The target is the Knr4/Smi1-like domain-containing protein from Mobiluncus curtisii.

Target sequence: MQQEKQKEFKASHPELFGQYPKFCKALAKVLDPTDKIQPAAAEEQIRDQESVLDFTLPSQVRKFFLLTAGINVSTGVILTLSGMFDLTIHGERYCVLGEFWKEADGDQLLLRPGEDTIWYYAHEQDKVRRLCNDMTELLEKKLARYLNEH

Starting minibinder sequence: SKKIRRLARRLRGATRRVVRQSSASDEDKQEAADKVEELIAAVRAGESVEEIQRLMDELMEAAEPVLSGSRPSQMWYQVAELFQASIEYNSQ

The two are predicted to dock like this:
């Protein structure tokens, strides 16, 4: 059952699965017909969004969007190029990468200029904290664990 | 129904974020906030798909002036799309 879902996912998204196998295995288990996995973004789409945001994406984040322009998963993950926006929290500027839902209301994944670090905004506590070292750890450890425990 | 309840709360969070950052009037912001609470109450109460759809339509209308003045509007639409798709899927 779950192995068949993973096989189907790998057949549909071989490059994404190859790059982020733990994330994609976990995602395949929870994916349903209402969820969306977009095709790879073009370089021009990424550059256009960087211009709109006035923000240079970390190389690992850019690599992710070159494999998929975004995922929108009802179990609690939104990571889309087009959904990114700038945000100021307590006087510090961030770029919102997406949403990751430990809580039902949704907390935000944040980037800072010049950093690979993924930050987390716990909106009910109104606090920003360090989540993990980079996009690969976000996908392969944090989100994969969350999706598996769902 | 657990999925729909989860998405309704996610939509509330998205609505709060667009309201916080929008340049819309306080009245428009309050209307959007009130409509999403009304939608959540209907979902929790187990109202019909038709009633939930009606409230979703009202939320879309109430949110429009708030969304046009807010940078996170694309994220809001992405959450709303998931919610809408889930309503439609469960009605079949």
């Amino acid at each position: 059952m779950q192995q068949e879902k993973q096989k189907e996912f790998k057949a549909s998204h071989p490059e994404l699965f190859g790059q982020y196998p733990k994330f994609c295995k976990a995602l395949a288990k929870v994916l349903d017909p209402t969820d969306k996995i977009q095709p790879a973004a073009a370089e021009e789409q990424i550059r256009d969004q960087e211009s709109v945001l006035d923000f240079t994406l970390p190389s690992q984040v850019r690599k992710f969007f070159l494999l998929t322009a975004g995922i929108n998963v009802s179990t609690g993950v939104i990571l889309t190029l087009s959904g990114m926006f700038d945000l100021t929290i307590h006087g510090e500027r961030y770029c919102v990468l997406g949403e990751f839902w430990k809580e039902a209301d949704g907390d935000q994944l944040l980037l800072r200029p010049g950093e690979d670090t993924i930050w987390y905004y716990a909106h009910e506590q109104d606090k920003v904290r360090r989540l993990c070292n980079d996009m690969t750890e976000l996908l392969e450890k944090k989100l994969a664990r969350y999706l598996n425990e769902h | 129904s657990k999925k729909i309840r989860r998405l309704a709360r996610r939509l509330r969070g998205a609505t709060r974020r667009v309201v916080r950052q929008s340049s819309a009037s306080d009245e428009d912001k309050q209307e959007a906030a009130d409509k999403v609470e009304e939608l959540i109450a209907a979902v929790r109460a187990g109202e019909s798909v038709e009633e939930i759809q009606r409230l979703m339509d009202e939320l879309m209308e109430a949110a429009e002036p708030v969304l046009s003045g807010s940078r996170p509007s694309q994220m809001w639409y992405q959450v709303a799309e998931l919610f809408q798709a889930s309503i439609e899927y469960n009605s079949q």

All structures here are computed, and every outcome reflects how a predicted interface is rated, with nothing measured experimentally.

What does Q78→E do to the starting design, our first reference? Binder Q78, on helix 4, hydrogen-bonds to target T80 and S82, rests against T80 and makes a backbone hydrogen bond with target N72.

Prediction: The effect is strongly negative, and the mutant cannot be placed reliably on the target. Glutamate has nearly the shape of glutamine, so in this setting the trouble may be its charge or the loss of a hydrogen-bond donor.

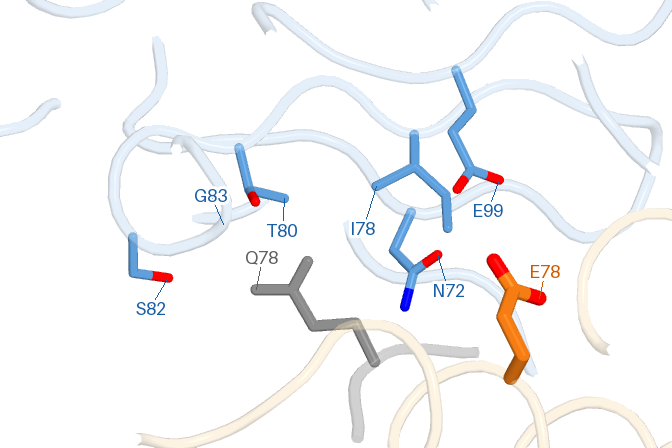
Q78→E overlaid on the reference pose near target N72, T80 and S82, with the old side chain gray, the new one orange and target residues blue. Here and below, any dashes link polar atoms that lie close in one sampled model; the text follows the consensus of the predictions, so the two can differ.

How does Q78→L fare, putting a hydrophobic side chain where the binder's glutamine meets target N72, T80 and S82?

Prediction: This mutant comes out far behind, with no dependable binding geometry. A leucine side chain cannot hydrogen-bond to the threonine and serine hydroxyls, which suggests that this patch needs a polar partner.

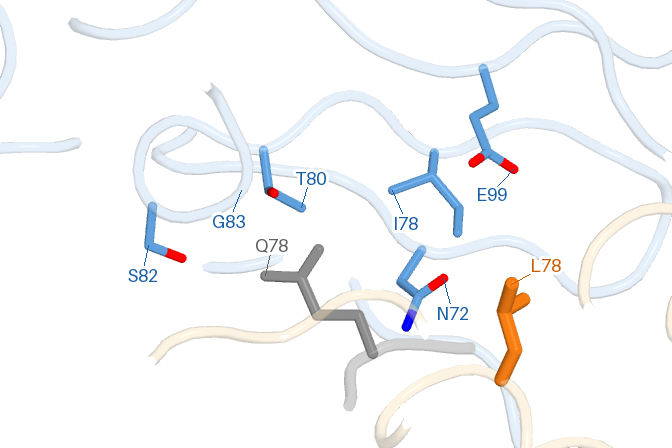
Q78→L overlaid on the reference pose near target N72, T80 and S82.

Binder R71 sits in a loop, where it lies against target D86 and forms a salt bridge with it. What follows from R71→V?

Prediction: The mutation is severely damaging and leaves the binder's position uncertain. Valine is short and uncharged, so the missing salt bridge is a likely cause.

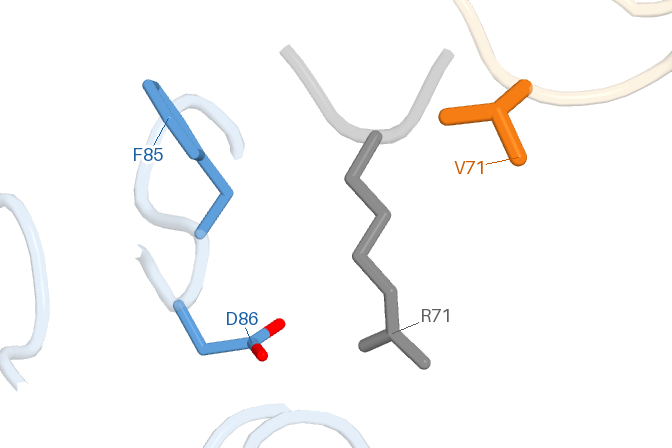
R71→V overlaid on the reference pose beside target F85 and D86.

What happens when Q74→G removes the helix 4 side chain that touches target S82 and G83?

Prediction: The modelled interface deteriorates. Glycine keeps no consistent contact with the target, although binder K3 gains packing against target D32. The cost may come from the lost contacts or from glycine's tendency to loosen a helix.

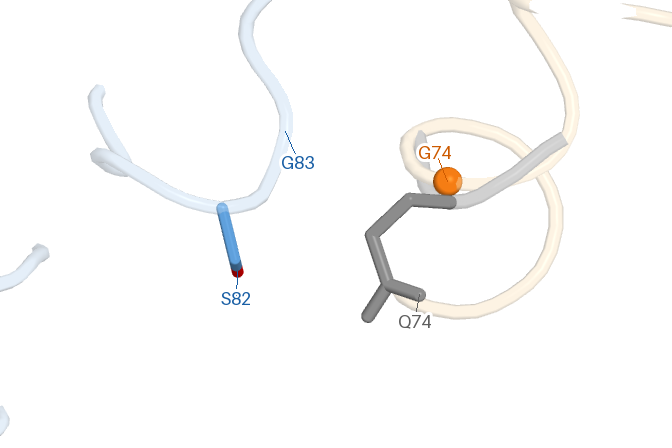
Q74→G beside target S82 and G83.

On binder helix 1, R6 rests on target W101, R9 touches target A104, and R20 has no regular partner. What is the effect of R6→M/R9→M/R20→L?

Prediction: The combined effect is negative. Binder M6 lies against target T75, M9 only grazes target D105, and L20 remains out of steady contact. Binder Q74 also loses target G83. Removing three positive charges may suit this acidic part of the target poorly, but the mutations cannot be judged separately.

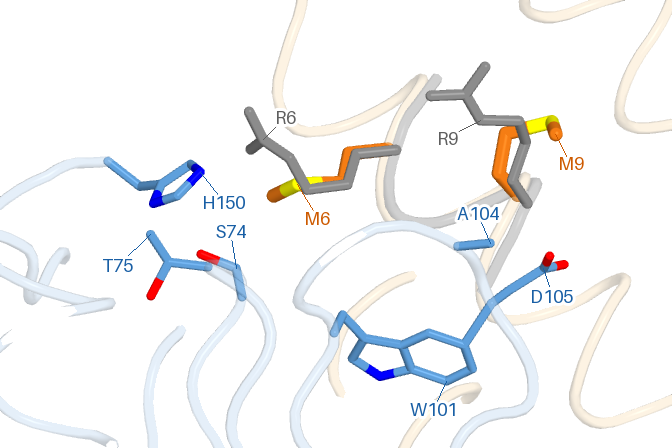
R6→M and R9→M near target T75, W101, A104 and D105.

Binder R10, also on helix 1, reaches target G76, I78 and W101 and forms a salt bridge with target E99. How does trimming it with R10→A turn out?

Prediction: The mutant comes out far ahead and becomes the reference. A10 fits against target W101 and D105. Binder R6 gains a hydrogen bond to the backbone of target T75, plus packing and a salt bridge with D105. Meanwhile, binder R12 gives up its own bridge to D105, and binder Q74 leaves target S82 and G83. A small residue probably lets helix 1 settle better around W101. A side chain with many contacts can still be in the way.

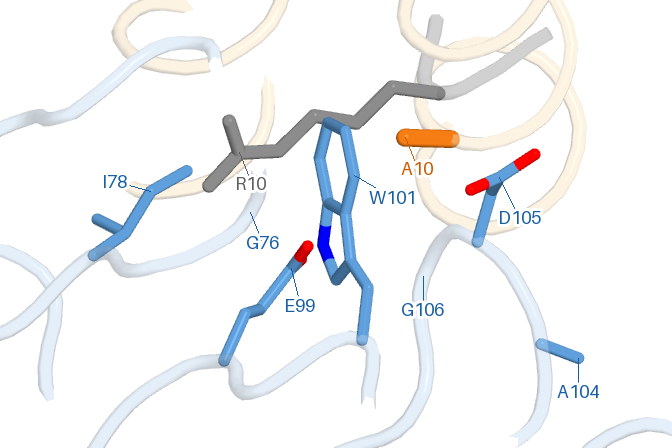
R10→A among target G76, I78, E99, W101 and D105.

What if A10→M replaces that alanine, now touching target W101 and D105, with a longer nonpolar side chain?

Prediction: The modelled interface deteriorates sharply. M10 reaches target G76, I78 and W101, much as arginine does, and the binder shifts. Binder R6 loses its hydrogen bond to target T75 and its packing against W101 and D105. Bulk at position 10, even without charge, appears to keep R6 from seating well.

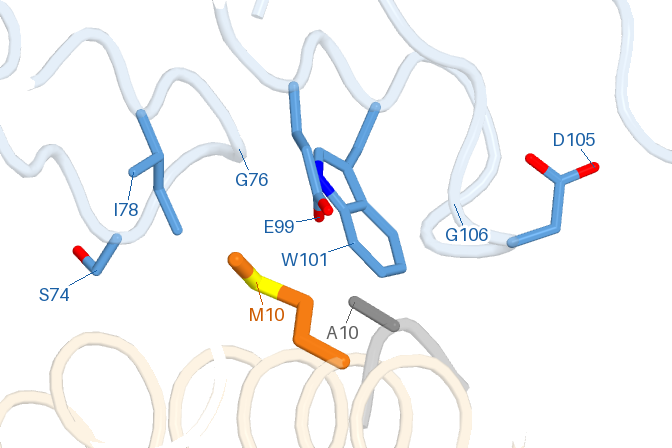
A10→M among target G76, I78, W101 and D105.

In the reference, binder M75 on helix 4 contacts target I78, G83 and E99. What does M75→R bring?

Prediction: The mutation is tolerated, with essentially no change, and the reference keeps methionine. R75 lies against target I78, F85, G98 and E99, hydrogen-bonds to the G83 backbone and forms a salt bridge with E99. These polar interactions may only repay the cost of taking a charged group out of water.

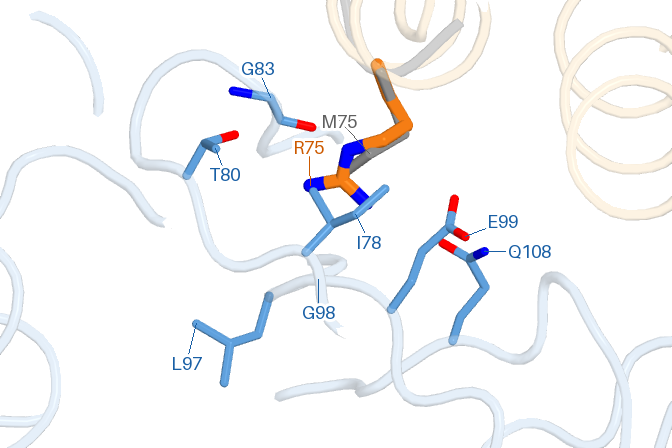
M75→R near target I78, G83, G98 and E99.

Further along helix 4, binder L82 nestles against target N72, S74 and I78. How does the interface respond to L82→E?

Prediction: The effect is heavily negative, and no trustworthy arrangement of the complex emerges. Leucine probably covers the nonpolar side chain of target I78, where a carboxylate would be partly buried without a compensating charge.

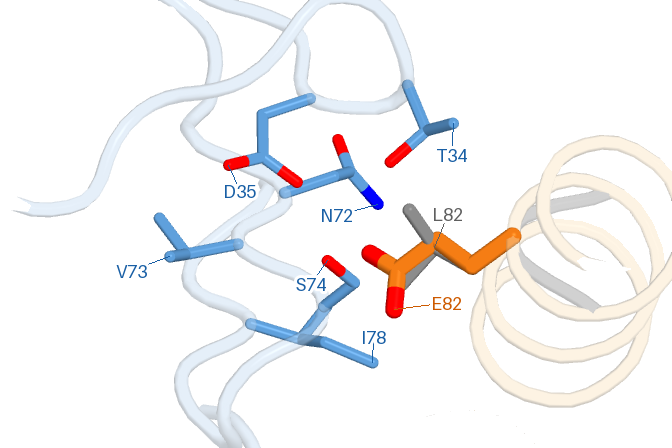
L82→E overlaid on the reference pose near target N72, S74 and I78.

What comes of R71→Y, which exchanges the binder's loop arginine, salt-bridged to target D86, for an aromatic residue?

Prediction: The mutant falls far behind. Y71 still touches D86 but cannot pair with its charge, and binder P72 loses target F85. New links from binder R17 to the target G106 backbone, and from binder R20 to target Y121 and D126, do not compensate. Together with the valine result, this suggests that position 71 needs positive charge as well as reach.

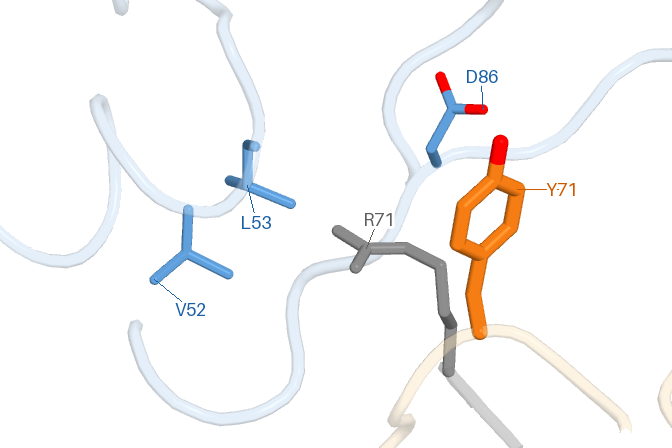
R71→Y near target V52, L53 and D86.

Binder A10 touches target W101 and D105, binder R17 on helix 1 pairs with target E99 and touches Q108, and binder L82 meets target N72, S74 and I78. Where does A10→T/R17→S/L82→H lead?

Prediction: The combination is highly damaging, and the binder adopts a different pose. T10 hydrogen-bonds to target Q108, S17 just brushes target H123 and D126, and H82 lies on target F85 while bonding to the D86 backbone. The original fit seems to be lost, though no single mutation can be blamed.

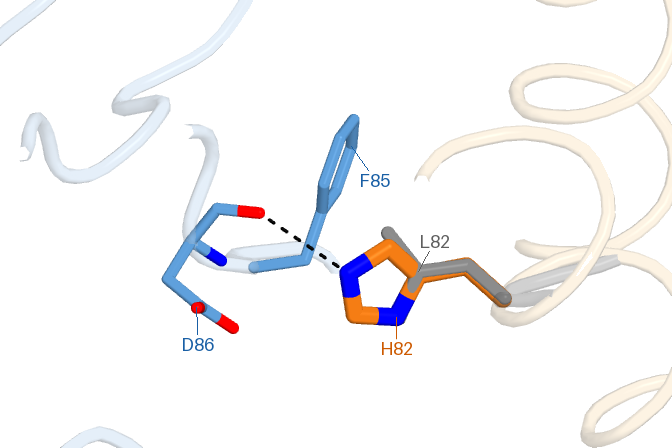
L82→H near target F85 and D86, with the reference binder overlaid on the mutant's pose.

Binder L7, on helix 1, sits against target S74 and W101. What is the result of L7→R?

Prediction: The modelled interface deteriorates greatly. R7 stays against target S74, hydrogen-bonds to it and to T34, and forms a salt bridge with D35, while binder K3 gains packing against target D32. However, binder R6 no longer packs against target D105, nor binder L82 against S74. The new polar bonds may be worth less than the close fit that leucine supports.

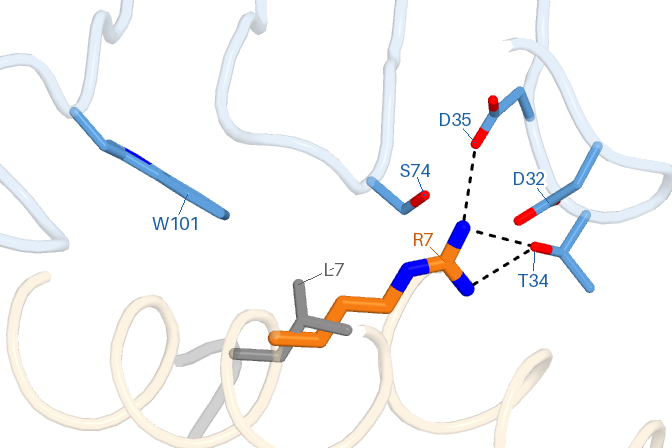
L7→R near target T34, D35, S74 and W101.

On helix 4, binder A85 touches target T34 and binder S86 scarcely reaches it. How does A10→M/A85→E/S86→V compare, given that it also replaces the alanine beside target W101 and D105?

Prediction: It comes out a long way behind. E85 forms a salt bridge with target K36, V86 rests on T34, and M10 again reaches target G76, I78 and W101. Despite some added contacts elsewhere, binder R6 loses W101 and D105. Since A10→M is very damaging alone, it plausibly accounts for much of this and could mask the effects of the other two mutations.

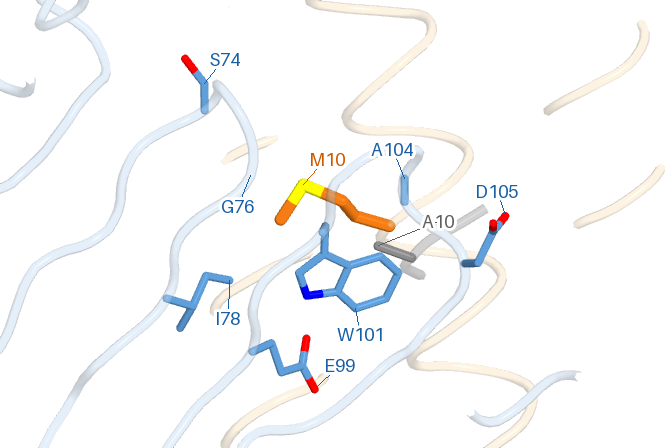
A10→M, one of this mutant's three mutations, near target G76, I78, W101 and D105.

What happens with M75→R/Q78→E/S86→V, all on binder helix 4? In the reference, M75 contacts target I78, G83 and E99, Q78 hydrogen-bonds to target T80 and S82, and S86 only skims target T34.

Prediction: The combination is advantageous, and this mutant becomes the reference. R75 lies against target I78, G83 and F85 and hydrogen-bonds to T80 and the G83 backbone. E78 keeps the bonds to T80 and S82, V86 settles on T34, and binder Q74 regains target S82 and G83.

Alone, M75→R is neutral, and Q78→E is very damaging in the starting design. Perhaps R75, about a helical turn away, balances the charge of E78, or perhaps A10 or V86 makes the difference. The gain belongs to the set, and shows how much a mutation's value can depend on its surroundings.

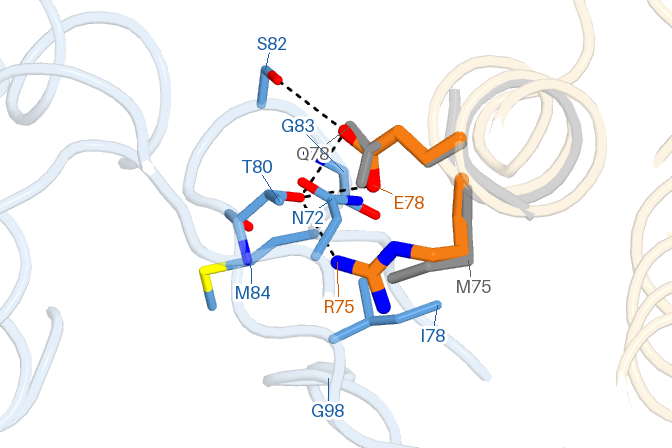
M75→R and Q78→E near target I78, T80, S82 and G83.

Binder R17 still pairs with target E99 and touches Q108, binder E78 bonds to target T80 and S82, and binder A85 contacts target T34. What does R17→T/E78→D/A85→N do?

Prediction: The effect is negative. T17 touches target F85 in place of the arginine's partners, D78 holds T80 but not S82, and N85 adds a hydrogen bond to the T34 backbone. Binder R75 trades its T80 bond for contact with target G98 and E99, and binder E81 loses its salt bridge to target K36. Shorter reach at positions 17 and 78 is a possible cause, though neither mutation is tested alone.

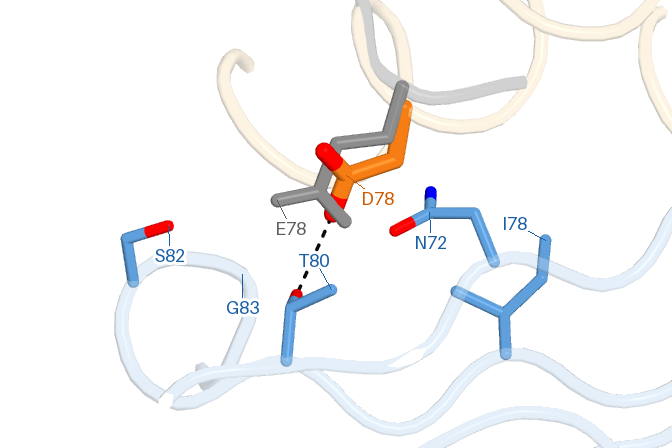
E78→D near target N72, T80 and S82.

Along binder helix 4, Q74 touches target S82 and G83, R75 engages target I78, T80, G83 and F85, and Y77 makes no lasting contact. How does Q74→I/R75→M/Y77→K fare?

Prediction: The mutant trails far behind, and its placement on the target is unreliable, so there are no contacts to explain the result. Keeping E78 without R75 echoes the lone Q78→E mutant, which fits the idea that the glutamate needs its arginine neighbor. I74 or K77 could also be responsible.

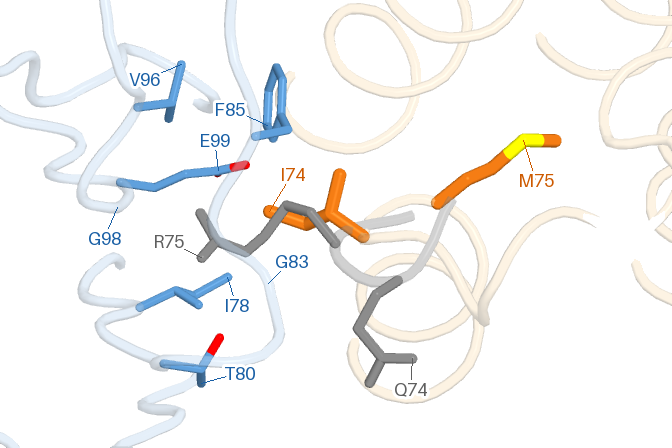
R75→M and Q74→I overlaid on the reference pose near target I78, T80, G83 and F85.

Binder R6 lies against target W101 and D105, forms a salt bridge with D105, and hydrogen-bonds to target Y146 and the T75 backbone. What is the effect of R6→M by itself?

Prediction: The modelled interface deteriorates markedly. M6 still touches T75, W101 and D105, but makes none of the polar bonds. Across the interface, binder R75 loses its bond to target T80, and binder E81 its bridge to target K36. Filling the space is apparently not enough at this position.

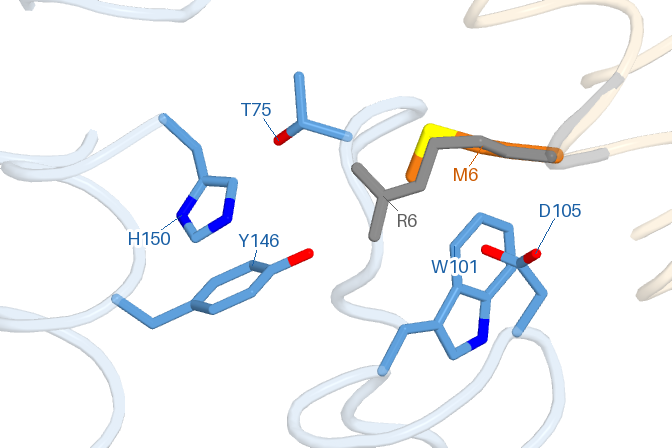
R6→M among target T75, W101, D105 and Y146.

And what of R6→F, which sets an aromatic ring where the binder's arginine meets target T75, W101, D105 and Y146?

Prediction: This mutation is strongly damaging. F6 rests against target S74, T75 and W101. Binder K3 gains contacts with target D32 and D35, but binder L7 moves from W101 to S74, binder Q74 loses target G83, and binder R75 loses its bond to target T80. As with methionine, the likely deficit is arginine's charge and hydrogen bonding.

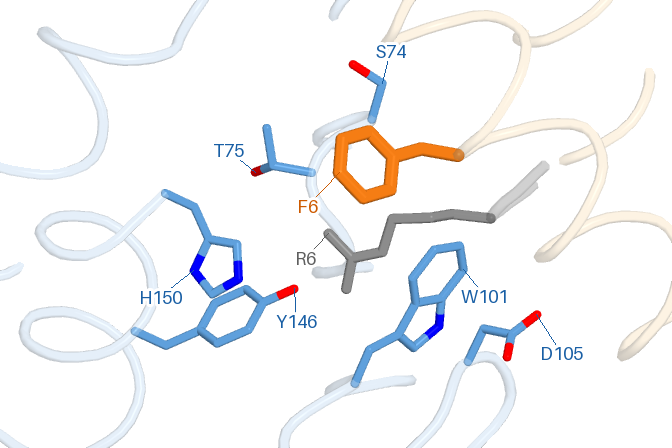
R6→F among target S74, T75, W101 and D105.

The best design overall is the M75→R/Q78→E/S86→V mutant, which also carries R10→A. It comes out far ahead of the start in the prediction, and its interface is modelled with confidence.

Final sequence: SKKIRRLARALRGATRRVVRQSSASDEDKQEAADKVEELIAAVRAGESVEEIQRLMDELMEAAEPVLSGSRPSQRWYEVAELFQAVIEYNSQ

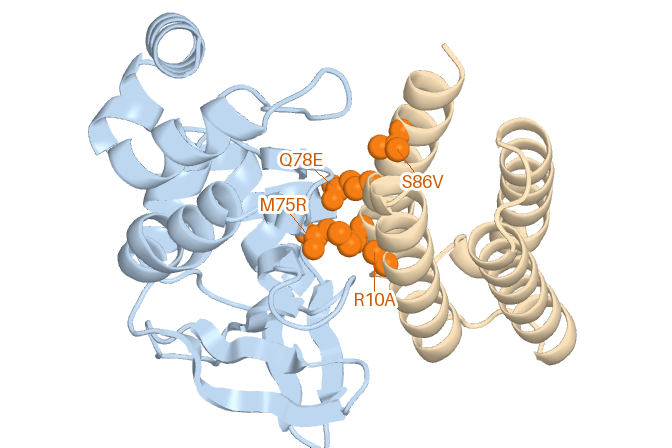
The final complex, with the target pale blue, the binder pale orange and side chains that differ from the start as orange spheres.

On binder helix 1, the predictions favor arginine at position 6, bonding to target T75, D105 and Y146, with leucine at 7 and a small alanine at 10 against target W101. In the loop, they favor arginine at 71 opposite target D86. Binder R17 pairs with target E99, though its contribution is never isolated.

On binder helix 4, they favor glutamine over glycine at 74, leucine at 82 against target I78, and a polar side chain at 78 long enough to reach both target T80 and S82. Glutamate does well there in the company of binder A10, R75 and V86, a group best kept together.

The predictions weigh against bulk at binder position 10, nonpolar replacements at 6 or 78, loss of the positive charge at 71, and charged replacements for the leucines at 7 and 82, even where a new side chain offers extra contacts.